# Fitting a minibinder to the Ras-binding domain of a PI3K

The surface covered in this tutorial consists mostly of beta strands, bordered by loops and part of a helix. It offers a mixture of hydrophobic, polar and charged side chains, and belongs to the Ras-binding domain (PI3K-RBD) of phosphatidylinositol 3-kinase 3 from Dictyostelium discoideum. Every structure and binding outcome here is computed rather than measured.

Target sequence: PEFFVIRVHLFKNQTKSLRCANNHTAFSLMTILSEKLKNTTPFDPTQYRFLITGINQYVDPNVPLLSVEYIVEKIKRKGEIDLTMVE

Starting minibinder, 86 residues: NKLSKKEAVELLKEAADKIMKRKGLSDSKGVKKAKSDMSNNPSDSSIMAFYQELAKVITQKEFDAISDYVDQAADDDDDDDDDYYN

The two are predicted to dock like this:
Amino acid sequence: PEFFVIRVHLFKNQTKSLRCANNHTAFSLMTILSEKLKNTTPFDPTQYRFLITGINQYVDPNVPLLSVEYIVEKIKRKGEIDLTMVE
Amino acid sequence: NKLSKKEAVELLKEAADKIMKRKGLSDSKGVKKAKSDMSNNPSDSSIMAFYQELAKVITQKEFDAISDYVDQAADDDDDDDDDYYN
């Protein structure tokens, strides 16, 4: 698929839905999220990482999300992809 | 909680319909099914499934406008008194 949607858990039980392209890295998505929130909840995208919710596995910021086996399996099974923003 | 799932579904449907009408597009089979499922069972899962179908047929800018609008309404502090919504 050309795109997939993830759900990012932010501060205080807030969530944000992001549309991800095949080549988006975790850092590029963090940067996109930072731009979306700059007027409400600004943060420095270099200070945060994604943790895969449920299995508590960090995502290397320099790799595409589609290189992560767990995420690929969730997409194949049409499951929900939940990531948590952590410092 | 700021918005209930049912309220979020209604906002999402309204925003998506507005964009589809402006583009002169009718709902695809996938969008129709996901919209119906979301209306019948307002939940995080059905909303996510609708986002996934919508993402296939609209531009990134349009997707961001819809999701920012719905997420901002759910997450905003415009309910700064004691009222809580899901």

Each design adds substitutions to the parent sequence, meaning the best sequence so far, and is compared with it.

## Design 1

Problem: Binder helix 4 changes phenylalanine 63 to aspartate, serine 67 to aspartate and aspartate 71 to glutamine. Would this design be expected to lose grip on the target?

Solution: Yes, its predicted grip loosens, and the starting sequence remains the parent. Neither sequence can be placed reliably on the target, so contacts cannot explain the difference.

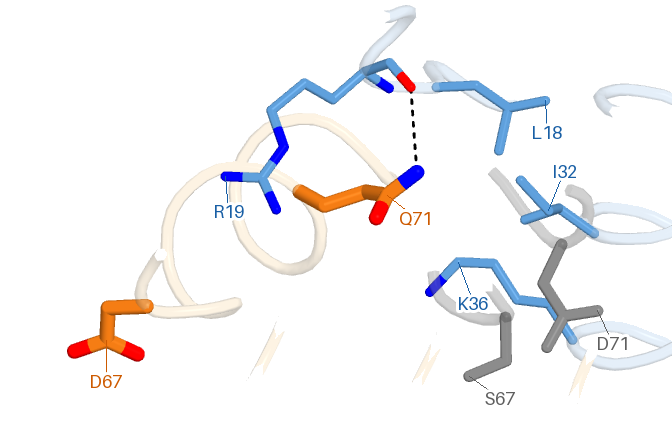
Aspartate 71 to glutamine and serine 67 to aspartate near target Leu18, Arg19, Ile32 and Lys36, with the old binder overlaid on the new pose, old side chains gray, new ones orange and target residues blue. Each close-up shows one of several predicted models, with close polar atoms joined by dashes; the discussion ignores those that don't recur across predictions.

## Design 2

Problem: The substitutions are lysine 18 to arginine in helix 1, lysine 56 to glutamate in helix 3 and aspartate 75 to asparagine in helix 4. Is this design predicted to bind more strongly?

Solution: Yes, it is predicted to bind far more strongly, and it becomes the parent sequence. The binder now has a well-defined position. Its Glu56 rests against target Pro1 and hydrogen-bonds to the backbone of Glu2 and Phe3. Its Asn75 lies against target Gln14 and hydrogen-bonds to the backbone of Thr15, while its Arg18 makes no lasting contact.

Unlike lysine, glutamate can accept hydrogen bonds from backbone amides, and asparagine can both donate and accept. Either may help, but the substitutions arrive together and none can take sole credit.

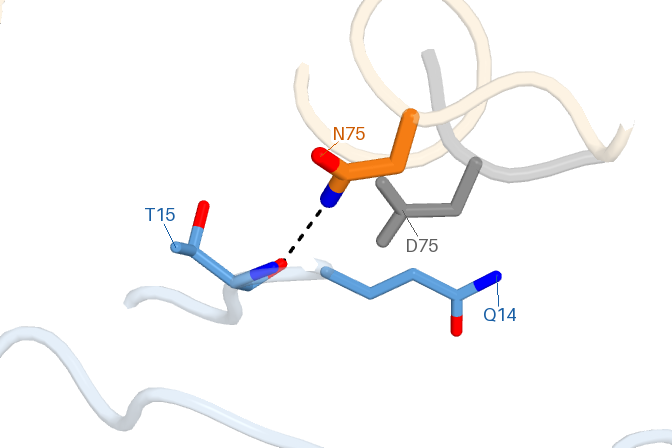
Aspartate 75 to asparagine, with target Gln14 and Thr15.

## Design 3

Problem: Helix 3 changes serine 45 to tyrosine and glutamate 56 to tyrosine, and helix 4 changes aspartate 71 to glutamine. Claim: design and parent are predicted to bind about equally. True or false?

Solution: False; predicted binding is far worse, and the parent stays. In the parent, Ser45 hydrogen-bonds to target Glu80, Glu56 to the backbone of target Glu2 and Phe3, and Asp71 to that of target Ser17. The new design has no reliable placement. Bulky rings may suit these polar sites poorly, though the individual effects cannot be separated.

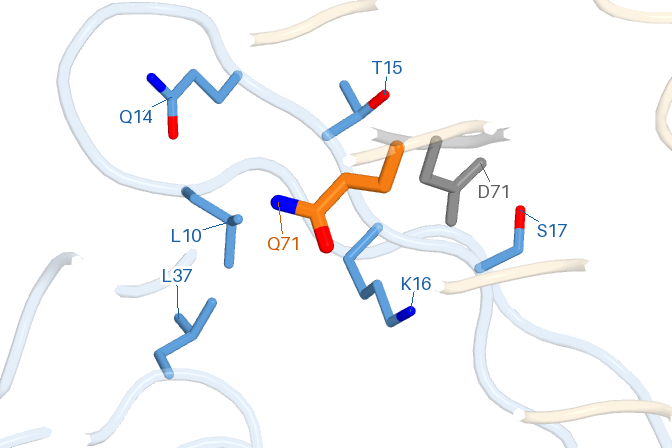
Aspartate 71 to glutamine, with target residues including Gln14, Thr15, Lys16 and Ser17.

## Design 4

Problem: With methionine 20 to leucine in helix 1 and tyrosine 51 to phenylalanine in helix 3, would the modelled binder lose grip?

Solution: Yes, its predicted grip loosens greatly, so neither substitution is kept. Binder Tyr51 lies against target Val5 and Ser17, whereas phenylalanine, which lacks the hydroxyl, retains only Val5. Binder Asp44 also approaches the like-charged target Glu80. Position 20 has no consistent target contact in either form, but an effect through the binder's fold remains possible.

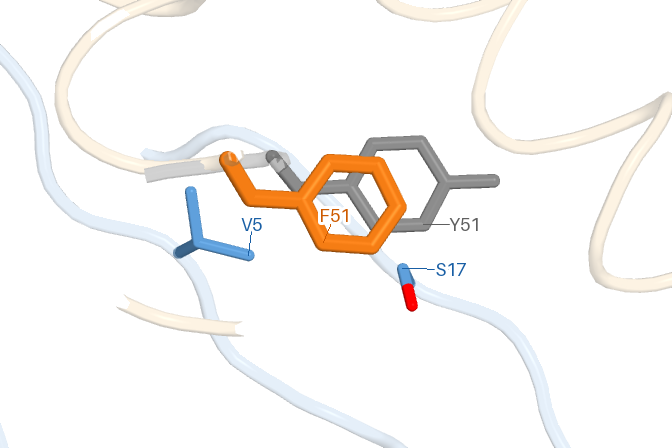
Tyrosine 51 to phenylalanine, with target Val5 and Ser17.

## Design 5

Problem: Helix 3 changes tyrosine 51 to leucine and glutamate 56 to lysine, and helix 4 changes glutamine 72 to arginine. Is stronger binding predicted?

Solution: No, predicted binding is weaker, and the parent stands. Binder Leu51 only grazes target Val5 and Ser17, and binder Lys56 lacks the glutamate's backbone hydrogen bonds. Arg72 finds no regular partner, while nearby binder Asp68 loses its salt bridges to target Lys16 and Lys36. Any of these losses could contribute.

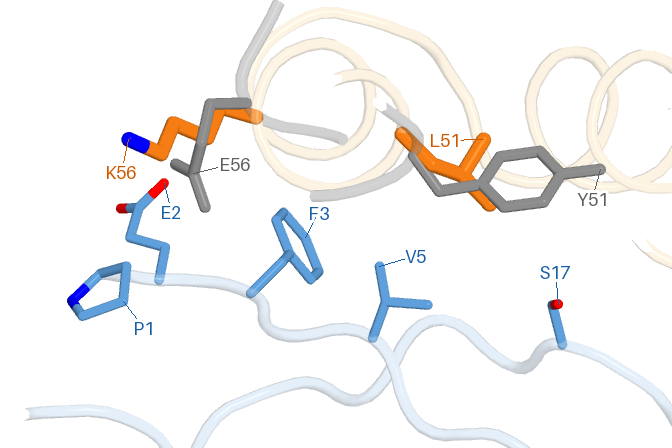
Glutamate 56 to lysine and tyrosine 51 to leucine, with target Pro1, Glu2, Phe3, Val5 and Ser17.

## Design 6

Problem: Helix 4 changes aspartate 68 to glutamine and asparagine 75 to threonine, and helix 5 changes aspartate 83 to glutamate. Claim: predicted binding is about equal to the parent's. True or false?

Solution: False; the design is predicted to bind worse and is dropped. Neutral Gln68 gives up the salt bridges to target Lys16 and Lys36. Thr75 still touches target Gln14 but misses the backbone of Thr15, and position 83 loses a faint contact with target Lys12. Binder Asp71 gains a salt bridge to target Lys16, apparently too little to compensate.

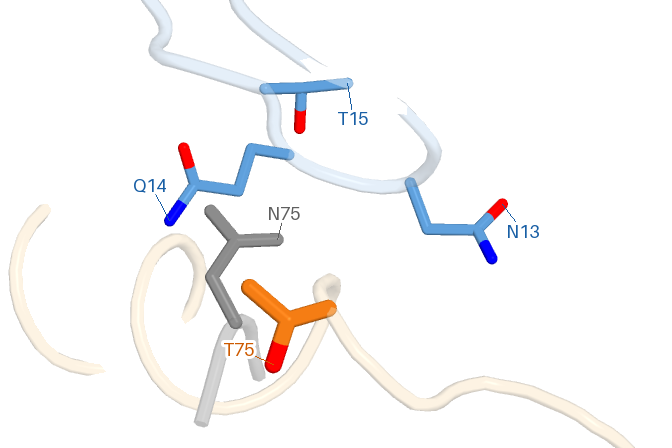
Asparagine 75 to threonine, with target Asn13, Gln14 and Thr15.

## Design 7

Problem: If the only substitution is glutamine 60 to glutamate in helix 4, would the modelled binder lose grip?

Solution: No, its predicted grip stays about the same, and the parent is retained. Binder Gln60 leans on target Arg19 and hydrogen-bonds to it. Glutamate could in principle form a salt bridge there, yet it merely brushes target Arg19 and Ile32. New contacts elsewhere, including binder Phe63 against target Ser17, may offset the loss.

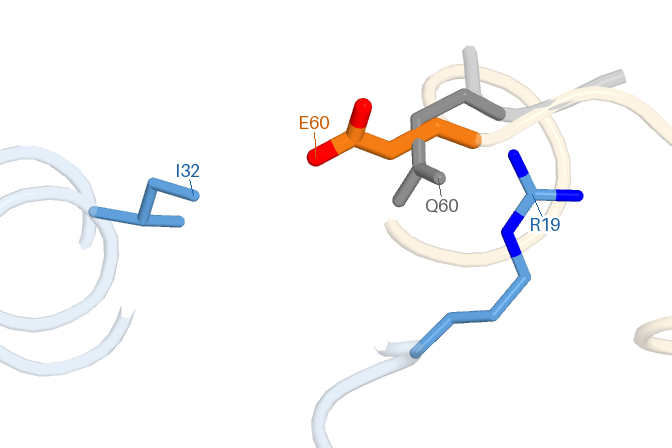
Glutamine 60 to glutamate, with target Arg19 and Ile32.

## Design 8

Problem: Does methionine 48 to histidine, in helix 3, give stronger predicted binding?

Solution: No, computed binding is slightly weaker, so methionine stays. It nestles against target Val5, Arg7 and Glu80. Histidine keeps the Arg7 and Glu80 contacts but trades packing against Val5 for a hydrogen bond to its backbone. Meanwhile binder Glu56 and Asn75 lose their backbone hydrogen bonds, suggesting that a local gain can cost contacts farther away.

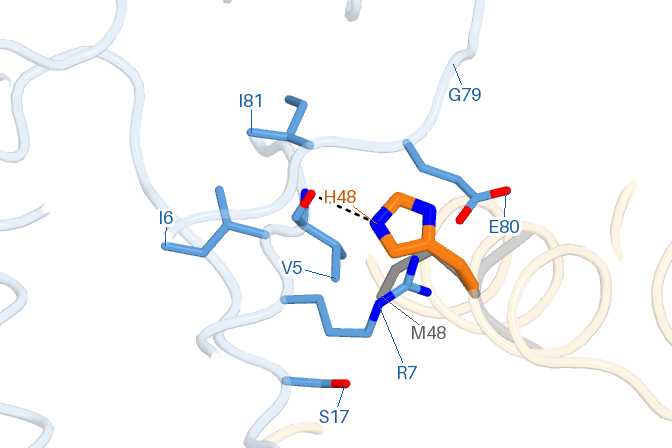
Methionine 48 to histidine, with target residues including Val5, Arg7 and Glu80.

## Design 9

Problem: Helix 5 changes aspartate 83 to glutamate, tyrosine 84 to leucine and tyrosine 85 to leucine. Claim: design and parent bind about equally in the prediction. True or false?

Solution: False; predicted binding is slightly worse, and the parent is unchanged. The longer Glu83 exchanges a light touch on target Lys12 for a salt bridge to Lys16, while positions 84 and 85 remain without steady partners. However, binder Met48 loses target Arg7 and binder Tyr51 loses target Ser17, which may outweigh the gain.

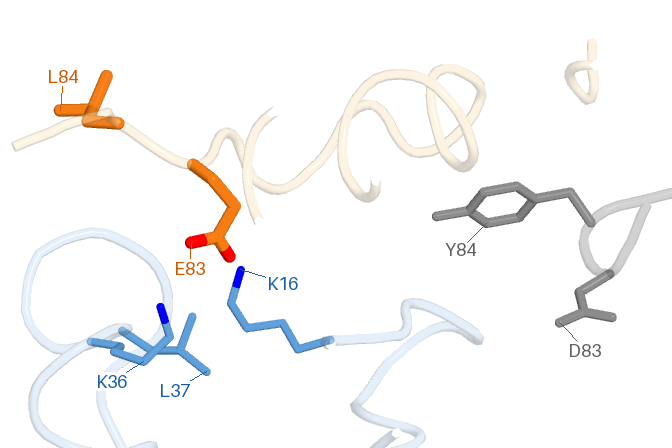
Aspartate 83 to glutamate and tyrosine 84 to leucine near target Lys16, Lys36 and Leu37, with the old binder overlaid on the new pose.

## Design 10

Problem: With phenylalanine 50 to valine in helix 3 and tyrosine 85 to leucine in helix 5, would the modelled binder lose grip?

Solution: No, its predicted grip tightens, and this becomes the parent sequence. Neither position consistently touches the target before or after, and binder Asp71 ceases to rest against target Lys16. The contacts do not explain the improvement.

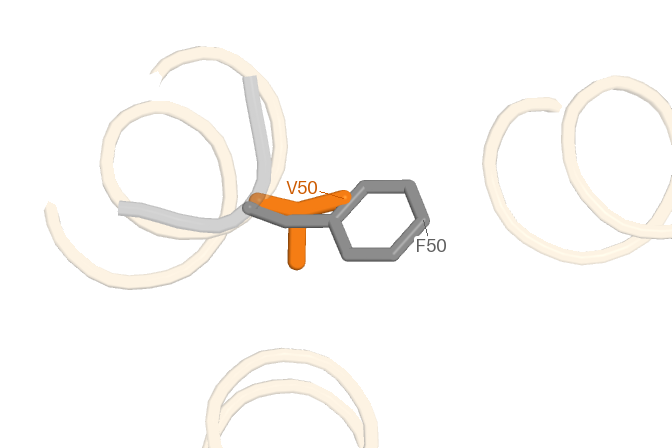
Phenylalanine 50 to valine, with no target residue close enough to draw.

## Design 11

Problem: The new parent receives tyrosine 51 to phenylalanine alone, in helix 3. Is it predicted to bind more strongly?

Solution: No, it is predicted to bind far more weakly, and tyrosine stays. This time the ring keeps target Ser17 and loses Val5. Binder Glu56 also loses its backbone hydrogen bonds, and binder Asp68 its salt bridge to target Lys36. Only the hydroxyl is removed, so it plausibly helps seat the binder, although no specific hydrogen bond to the target accounts for this.

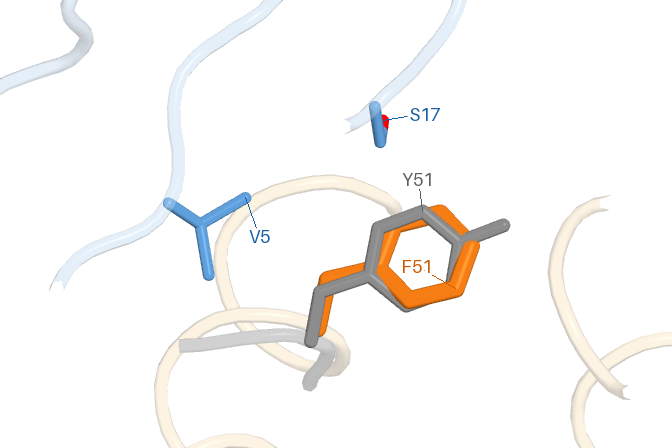
Tyrosine 51 to phenylalanine, beside target Val5 and Ser17.

## Design 12

Problem: Tyrosine 51 to phenylalanine now comes with glutamate 14 to arginine in helix 1 and aspartate 80 to threonine in helix 5. Claim: predicted binding about matches the parent's. True or false?

Solution: False; predicted binding is worse, and nothing is carried forward. Binder positions 14 and 80 have no stable target contact before or after. Phe51 keeps target Val5 but loses Ser17, and binder Asp71 loses its hydrogen bonds to that serine. In each design tried, phenylalanine holds only part of the patch that tyrosine spans.

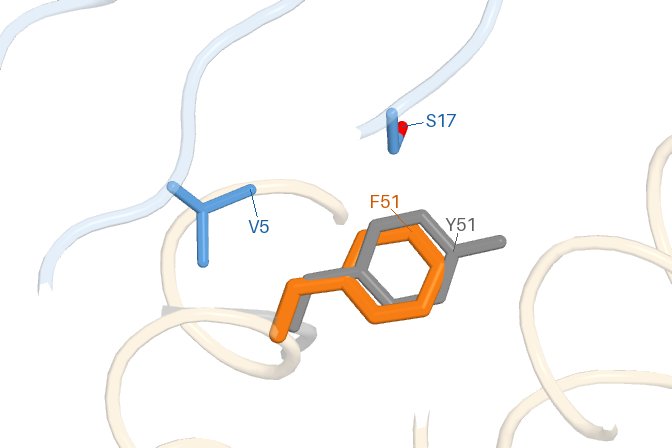
Tyrosine 51 to phenylalanine, shown with target Val5 and Ser17.

## Design 13

Problem: If helix 5 changes aspartate 81 to isoleucine, would the modelled binder lose grip?

Solution: No, its predicted grip tightens, making this the parent sequence. Neither side chain keeps in touch with the target, so contacts offer no explanation. Removing a charge from this very acidic stretch might ease repulsion within the binder.

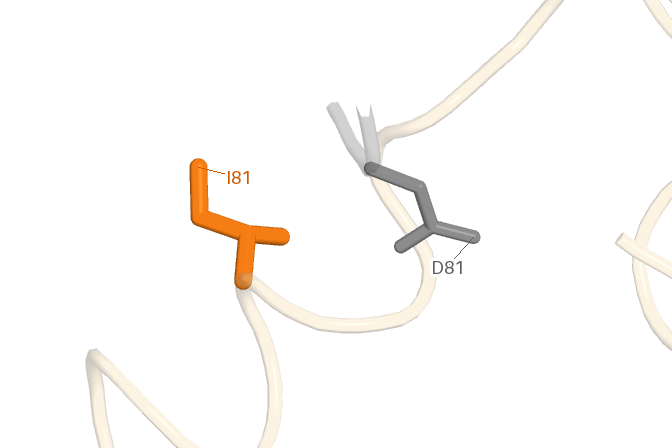
Aspartate 81 to isoleucine, with the old binder overlaid on the new pose and no target residue close enough to draw.

## Design 14

Problem: Is glutamate 56 to methionine, in helix 3, predicted to strengthen binding?

Solution: No, predicted binding weakens, and glutamate stays. Methionine only skims target Pro1 and Phe3, where glutamate sits closely, and it lacks the hydrogen bonds to the backbone of Glu2 and Phe3. This isolated substitution supports a role for the carboxylate, consistent with the designs carrying tyrosine or lysine here.

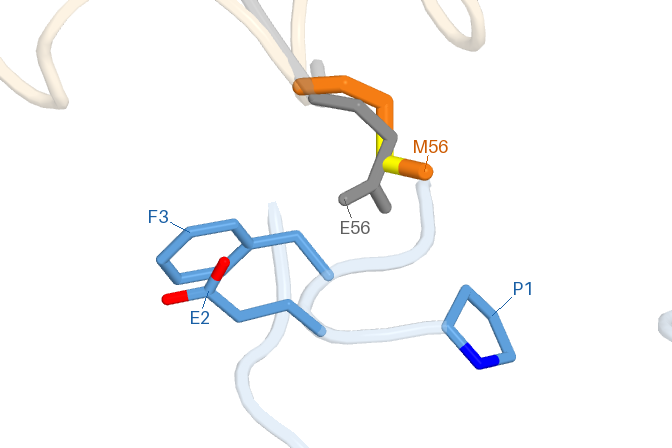
Glutamate 56 to methionine, with target Pro1, Glu2 and Phe3.

## What this target wants from a binder

The best sequence overall is design 13: NKLSKKEAVELLKEAADRIMKRKGLSDSKGVKKAKSDMSNNPSDSSIMAVYQELAEVITQKEFDAISDYVDQAANDDDDDIDDYLN

It carries lysine 18 to arginine, phenylalanine 50 to valine, lysine 56 to glutamate, aspartate 75 to asparagine, aspartate 81 to isoleucine and tyrosine 85 to leucine. Its interface is confidently modelled, and its predicted binding is far better than the starting sequence's.

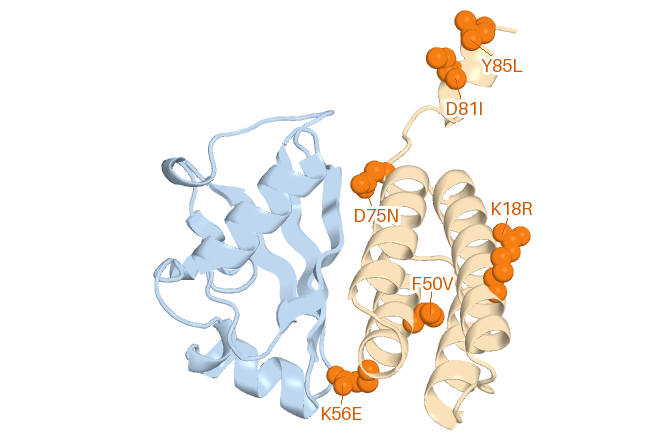
The final complex, with the target pale blue, the binder pale orange and side chains that differ from the start as orange spheres.

The predictions favor an interface carried by binder helices 3 and 4. On helix 3, the best-supported choices are glutamate at 56, accepting hydrogen bonds from the backbone at the start of the target chain, and tyrosine at 51, spanning target Val5 and Ser17. Flexible, hydrophobic methionine is slightly preferred to histidine at 48, and small, polar Ser45 pairs with target Glu80.

On helix 4, the favored arrangement sets aromatic Phe63 against target Val5, Leu18 and Arg19, with Gln60 hydrogen-bonding to that arginine. Acidic Asp64 pairs with target Lys36, and Asp68 with target Lys16 and Lys36. Polar Asp71 and Asn75 hydrogen-bond along the target strand bearing Gln14, Thr15 and Ser17. Most of these positions are not tested singly.

The predictions argue against removing the hydroxyl at 51 or the carboxylate at 56, and against gaining a salt bridge at the expense of existing packing and backbone hydrogen bonds. They also favor some substitutions outside the contact surface, such as isoleucine at 81, so those positions deserve attention too.